User: The target is the HicB-like antitoxin of toxin-antitoxin system domain-containing protein from Lactobacillaceae.

Target sequence: MKKDMVIYPAIFSQDGDYVFVQVPDLPGGFTQGTDTLDAVTMAEDLIGNLLEDKVNYPKPSEPQNLNLSTGESLVYISVDLAEFRAKYSRTVRKNVTIPEYLNVMAKEQRINVSQVLTEALKAKLSV

Starting nanobody, numbered sequentially: QLQLQESGPGLVKPSETLSLTCTVSGGSINNSNYLWGWIRQPPGKGLEWIGHITKFGIADYNPSLENRVTISVDTSKNQFSLKLSSVTAADTAVYYCARTNALLGEVDHRGQGTLVTVSS

Structure prediction before any mutation:
Amino acid sequence: MKKDMVIYPAIFSQDGDYVFVQVPDLPGGFTQGTDTLDAVTMAEDLIGNLLEDKVNYPKPSEPQNLNLSTGESLVYISVDLAEFRAKYSRTVRKNVTIPEYLNVMAKEQRINVSQVLTEALKAKLSV
Amino acid sequence: QLQLQESGPGLVKPSETLSLTCTVSGGSINNSNYLWGWIRQPPGKGLEWIGHITKFGIADYNPSLENRVTISVDTSKNQFSLKLSSVTAADTAVYYCARTNALLGEVDHRGQGTLVTVSS
């Protein structure tokens, strides 16, 4: 299966009883977890949610360009966006126009046009 | 005690660039938990969010202004700035710099504000 791997530096810091998370390269890239393991999971979900509908991804920052304060840690987070989309994406309705002769033939052959459209888009987008 | 103070010209001519600086004292701008931003209030109107920036220089702007606005951060001076180009009389307002809690998305500190008048 085709993977779509991204990786981003995340900045973890303790905020009271929570671990605060920022992914600097992603607008709105903020979350928190109850501990380090949960914070990693929340960061993965954050990246997936922010990028699931994108075809172009922001370039990850180089670690030397991130000015960390005392108490901040850099944690790399990777996400397979193809796997994320397959697991969490919702189906939407689209109105499309196709030539009438294709519509007639597809109905006669009992072709699931929504399934055909989905598979064609997956092939075109390499997902 | 954290304080934010706006500075810059109070009068700007139409078509020119409005330029303001916010100086932060009693705390550090080099803090991932916060966003550093600008809001304004035109005379007789409500507050309008202009935009904000992280300590890493990642900015997010009000879509209605994004073609004319730039927010910058300088952590070494503990300052951040606003530039708004091609101003008109509609840009006359009291401008506030603000700190926003990044996770909650709420302003928790605001400067006193500075009136900027756009006039010939």

Reply: All structures and outcomes here are computed predictions, with no measurement behind them.

User: The first variant has S32V in CDR1, where the serine hydrogen-bonds to target E72 and makes a backbone hydrogen bond with Q22. What happens?

Reply: It outperforms the starting design in silico and becomes the template, the design on which further swaps are made. V32 keeps the backbone bond and packs against target I11, F20 and E72. Valine's branched hydrocarbon probably suits this partly hydrophobic patch better than a hydroxyl does.

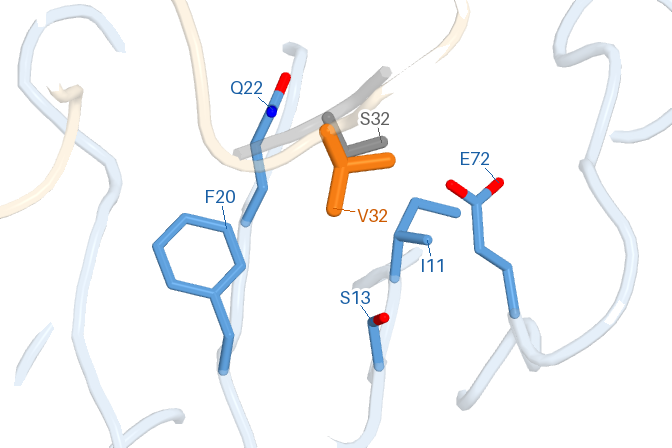
S32V is shown with the old side chain gray, the new one orange, and target I11, S13, F20, Q22 and E72 blue. These views use one predicted model apiece and draw its polar contacts as dashes; the discussion ignores those that don't recur across predictions.

User: In CDR2, F56 lies against target I11, Q22, P24 and L66. What about F56I?

Reply: This variant underperforms the template in silico by a wide margin. It has no reliable predicted placement, so its contacts are unknown. Isoleucine is hydrophobic too, but may be unable to span the surface the ring covers.

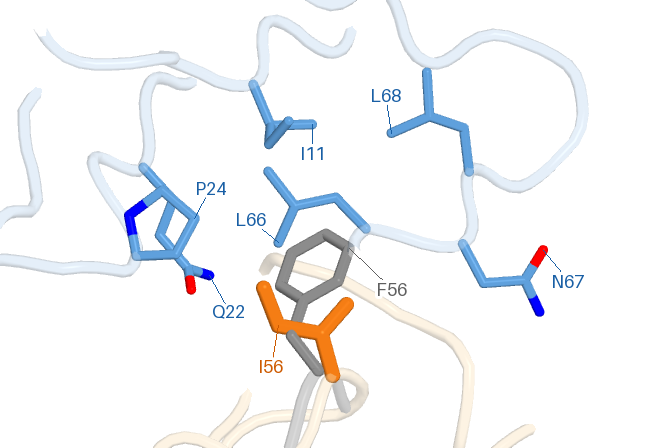
F56I is overlaid on the template's pose, near target I11, Q22, P24 and L66.

User: N31 in CDR1 only grazes target E72. How does N31D fare?

Reply: It comes out about level, so the template stays. D31 makes no steady contact with the target, which may be why the added charge matters little.

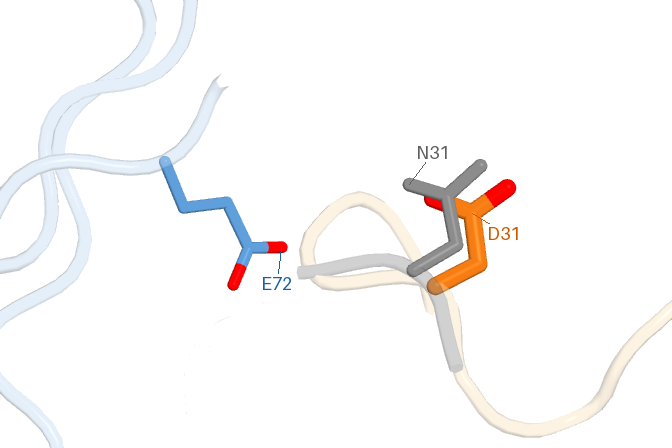
N31D is shown beside target E72.

User: And L103M in CDR3, where the template's leucine touches target T31 and Q32?

Reply: The result is essentially unchanged, and leucine is kept. M103 touches target F20 as well as T31 and Q32, while binder N30 loses its hydrogen bond to target S69. One long nonpolar side chain seems able to replace another here.

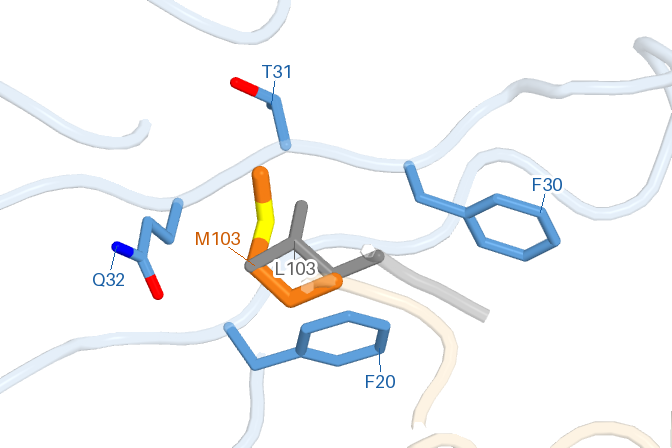
L103M appears with target F20, F30, T31 and Q32.

User: What does F56S do in place of the ring that meets target I11, Q22, P24 and L66?

Reply: In silico it underperforms badly, and the nanobody cannot be placed with confidence. A small polar serine would presumably leave this largely hydrophobic patch uncovered.

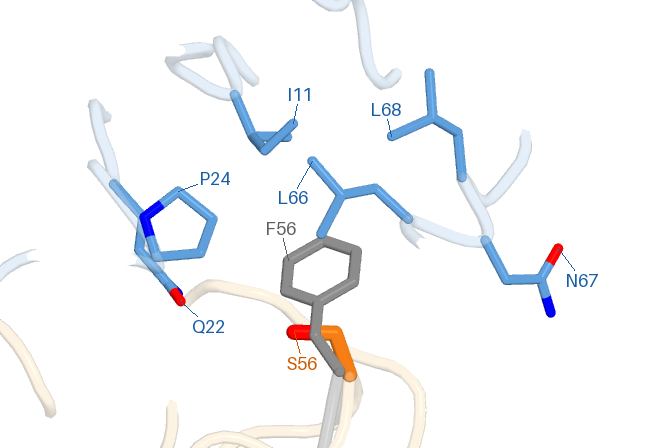
F56S is overlaid on the template's pose, near target I11, Q22, P24 and L66.

User: N31S changes the asparagine that brushes target E72. What is the outcome?

Reply: The variant roughly matches the template and is not carried forward. Like aspartate, serine finds no lasting target contact, suggesting that this position is peripheral.

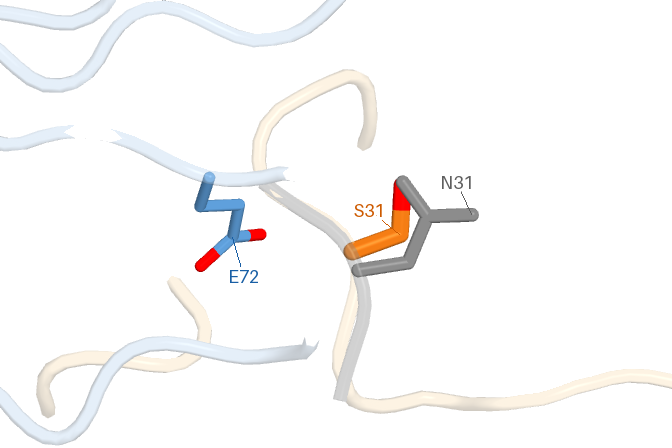
N31S is drawn with target E72.

User: L35 in CDR1 rests on target F30. How about L35Y?

Reply: It heavily underperforms the template in silico. No trustworthy binding arrangement emerges. Tyrosine may be too bulky for the space beside target F30, even though aromatic rings often pair well.

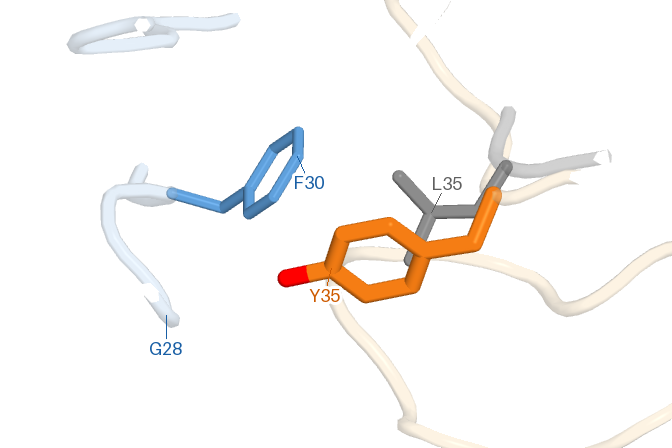
L35Y is shown near target G28 and F30.

User: And L35P, at that same contact with target F30?

Reply: Proline underperforms in silico, so leucine stays. P35 still touches target F30, binder N33 gains a hydrogen bond to target D15, and binder T54 now meets target Q22. These contacts don't explain the decline, though proline may strain the local backbone.

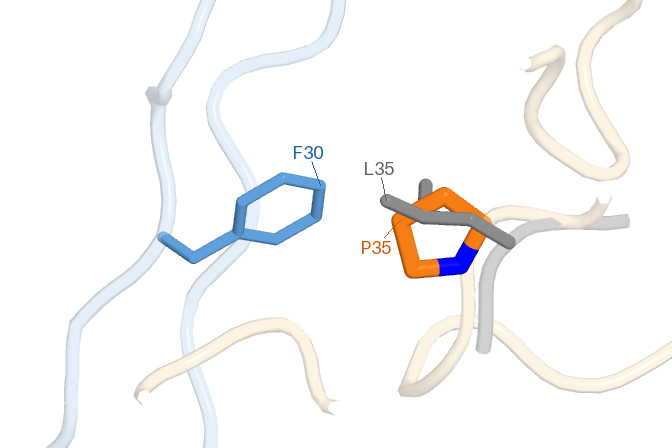
L35P appears beside target F30.

User: N33 in CDR1 sits against target F20. What comes of N33I?

Reply: The variant outperforms the template in silico and replaces it, carrying both S32V and N33I. I33 packs against target D15 as well as F20, although binder N30 loses its hydrogen bond to target S69. A nonpolar side chain is probably a better neighbor for the target's ring than an amide.

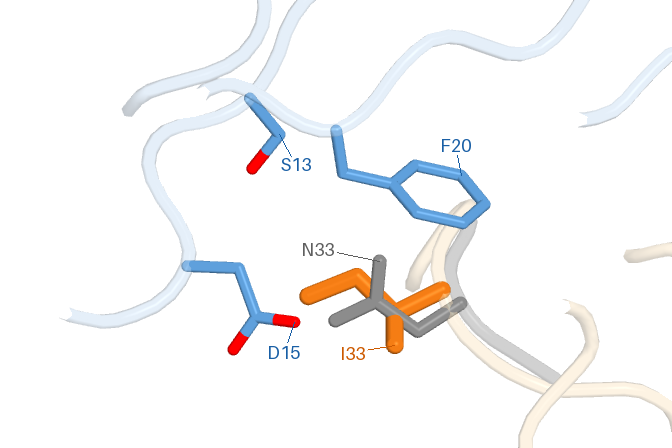
N33I is shown with target S13, D15 and F20.

User: What if F56L puts leucine where the ring contacts target I11, Q22, P24 and L66?

Reply: That underperforms severely in silico. L56 reaches only target P24 and L66. Binder V32 loses its backbone bond to target Q22, while binder T75 gains a hydrogen bond to target N67. Together with the isoleucine and serine variants, this suggests that the site needs the broad, flat ring.

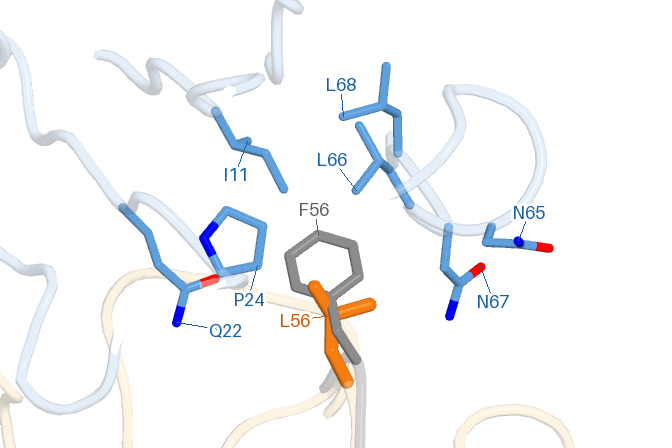
F56L is drawn among target I11, Q22, P24 and L66.

User: K55 in CDR2 hydrogen-bonds to the backbone of target N67 and forms a salt bridge with E72. How does K55R do?

Reply: It underperforms in silico by a large margin. R55 keeps both interactions, and it and binder N30 each gain a hydrogen bond to target S69. However, binder V32 loses its backbone bonds to target Q22 and E72, and binder A102 leaves target F20. Accommodating the larger charged group may pull the rest of the interface out of alignment.

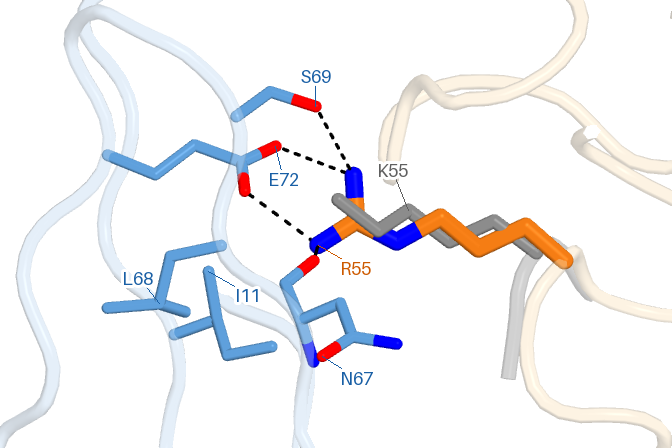
K55R appears with target I11, N67, L68, S69 and E72.

User: And K55L, replacing the lysine that links to target N67 and E72?

Reply: This variant greatly underperforms in silico, with no dependable model of the complex. Leucine's side chain can form neither the hydrogen bond nor the salt bridge, so lysine's charge and shape both seem to matter.

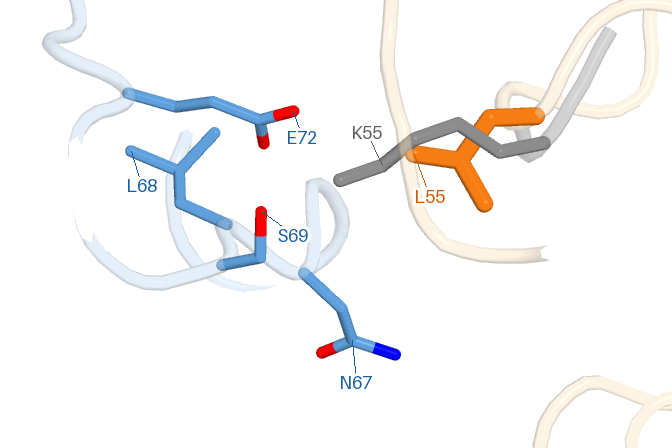
K55L is overlaid on the template's pose, near target N67, L68, S69 and E72.

User: Binder V32 now packs against target I11, F20, Q22 and E72, with backbone bonds to Q22 and E72. What does V32R give?

Reply: In silico, arginine underperforms valine sharply, and the nanobody's position becomes uncertain. A long charged side chain probably fits poorly in this snug spot, despite the acidic target E72 nearby.

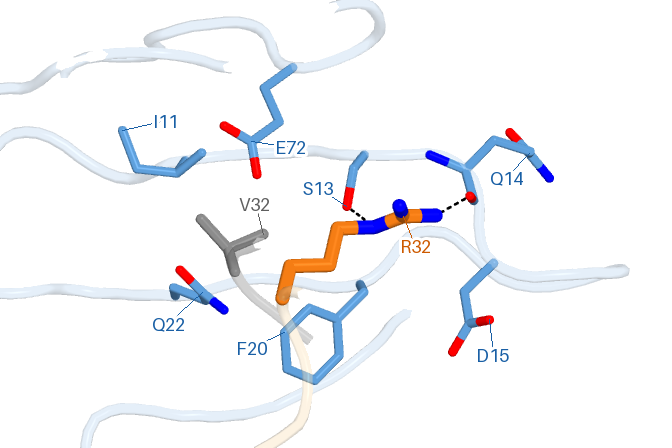
V32R is shown among target I11, F20, Q22 and E72.

User: In the current template, L103 contacts target F20, F30, T31 and Q32. What about L103V?

Reply: The swap underperforms in silico and is dropped. V103 touches the same residues, so the contacts alone give no explanation. Since methionine is tolerated, valine may simply be too short to pack as closely.

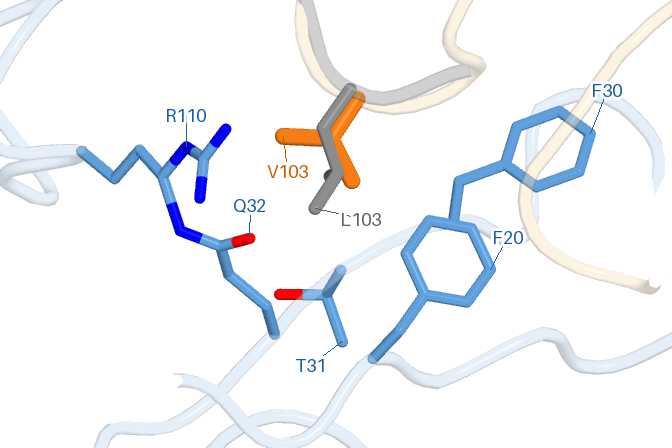
L103V is shown with the template overlaid on the variant's pose, near target F20, F30, T31 and Q32.

User: I58 in CDR2 makes only glancing contact with target P24. How does I58M turn out?

Reply: It outperforms the template in silico, and the swap joins S32V and N33I. M58 lies against target D25 and P27. The longer, flexible side chain likely reaches a part of this loop that isoleucine cannot.

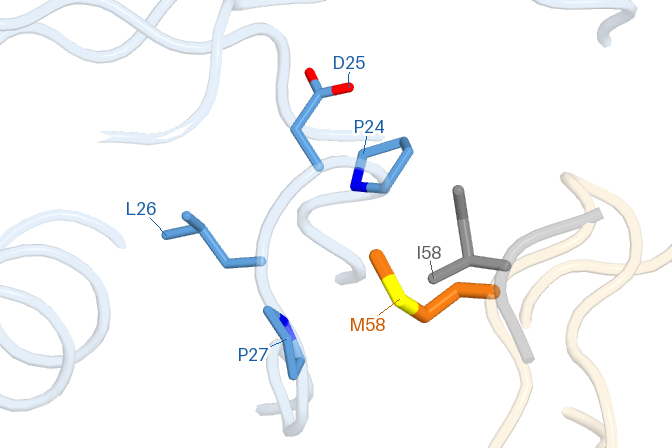
I58M is drawn with target P24, D25, L26 and P27.

User: N101 in CDR3 scarcely reaches target D15. What happens with N101H?

Reply: Histidine outperforms asparagine in silico, making this variant the template. H101 hydrogen-bonds to target D15 and packs against F20. Its polar ring seems suited to a spot where an acid adjoins an aromatic residue.

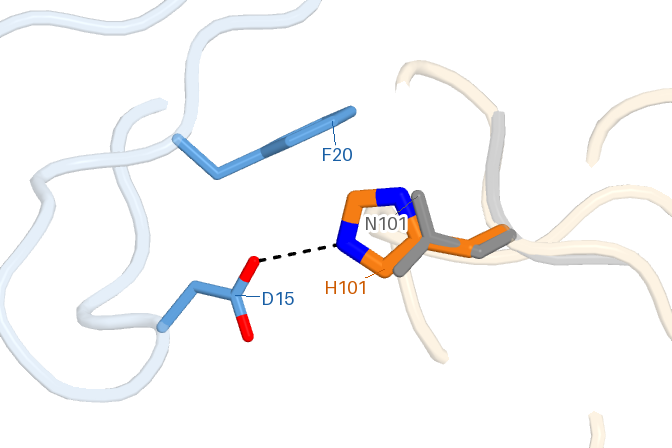
N101H appears beside target D15 and F20.

User: A102 in CDR3 nestles against target F20 and F30. What is the effect of A102D?

Reply: The variant underperforms drastically in silico, leaving the template as it is. No convincing placement is predicted. Burying a negative charge against these nonpolar rings would probably be costly.

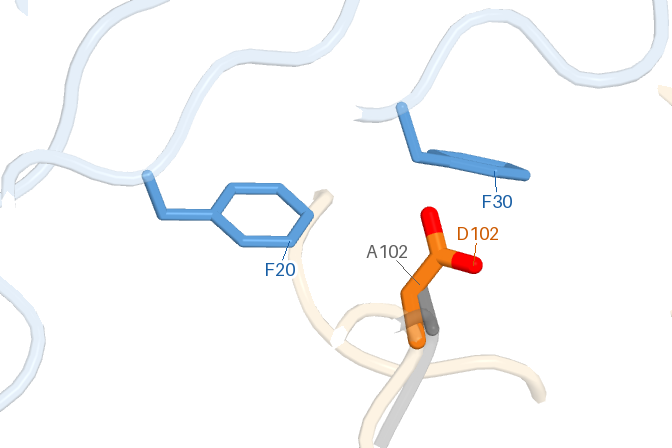
A102D is overlaid on the template's pose, near target F20 and F30.

User: Which design is best overall?

Reply: The template carrying S32V, N33I, I58M and N101H. It far outperforms the starting nanobody in silico, and its interface is predicted with confidence.

Final sequence: QLQLQESGPGLVKPSETLSLTCTVSGGSINNVIYLWGWIRQPPGKGLEWIGHITKFGMADYNPSLENRVTISVDTSKNQFSLKLSSVTAADTAVYYCARTHALLGEVDHRGQGTLVTVSS

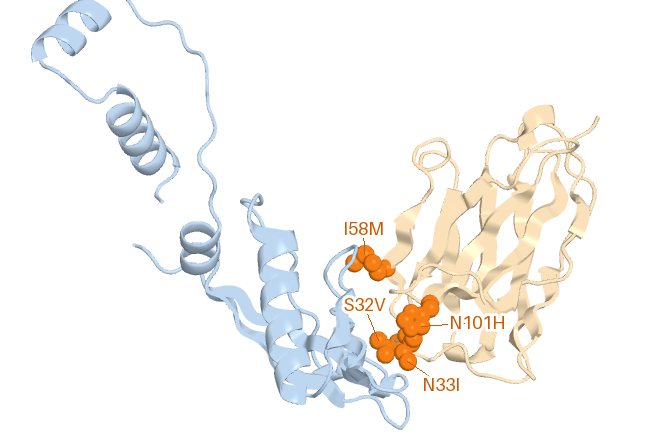
The whole final complex is shown with the target pale blue, the binder pale orange, and the side chains that differ from the start as orange spheres.

User: What does this target want from a binder?

Reply: The predictions favor closely fitted nonpolar side chains over the target's strand residues I11, F20 and F30. On the binder, that means compact V32, branched I33, L35, small A102, and leucine or methionine at 103. They also favor aromatic F56 against target I11, Q22, P24 and L66, and lysine at 55 for target N67 and E72. Flexible M58 extends the interface to the target loop at D25 and P27, while H101 offers a polar ring to target D15 and F20. Binder position 31 is indifferent to the swaps tried.

The predictions disfavor replacing the binder's F56 ring with smaller side chains, putting arginine or leucine at 55, introducing arginine at 32 or aspartate at 102, using tyrosine or proline at 35, and shortening 103 to valine. At these positions, shape appears to count as much as chemical class.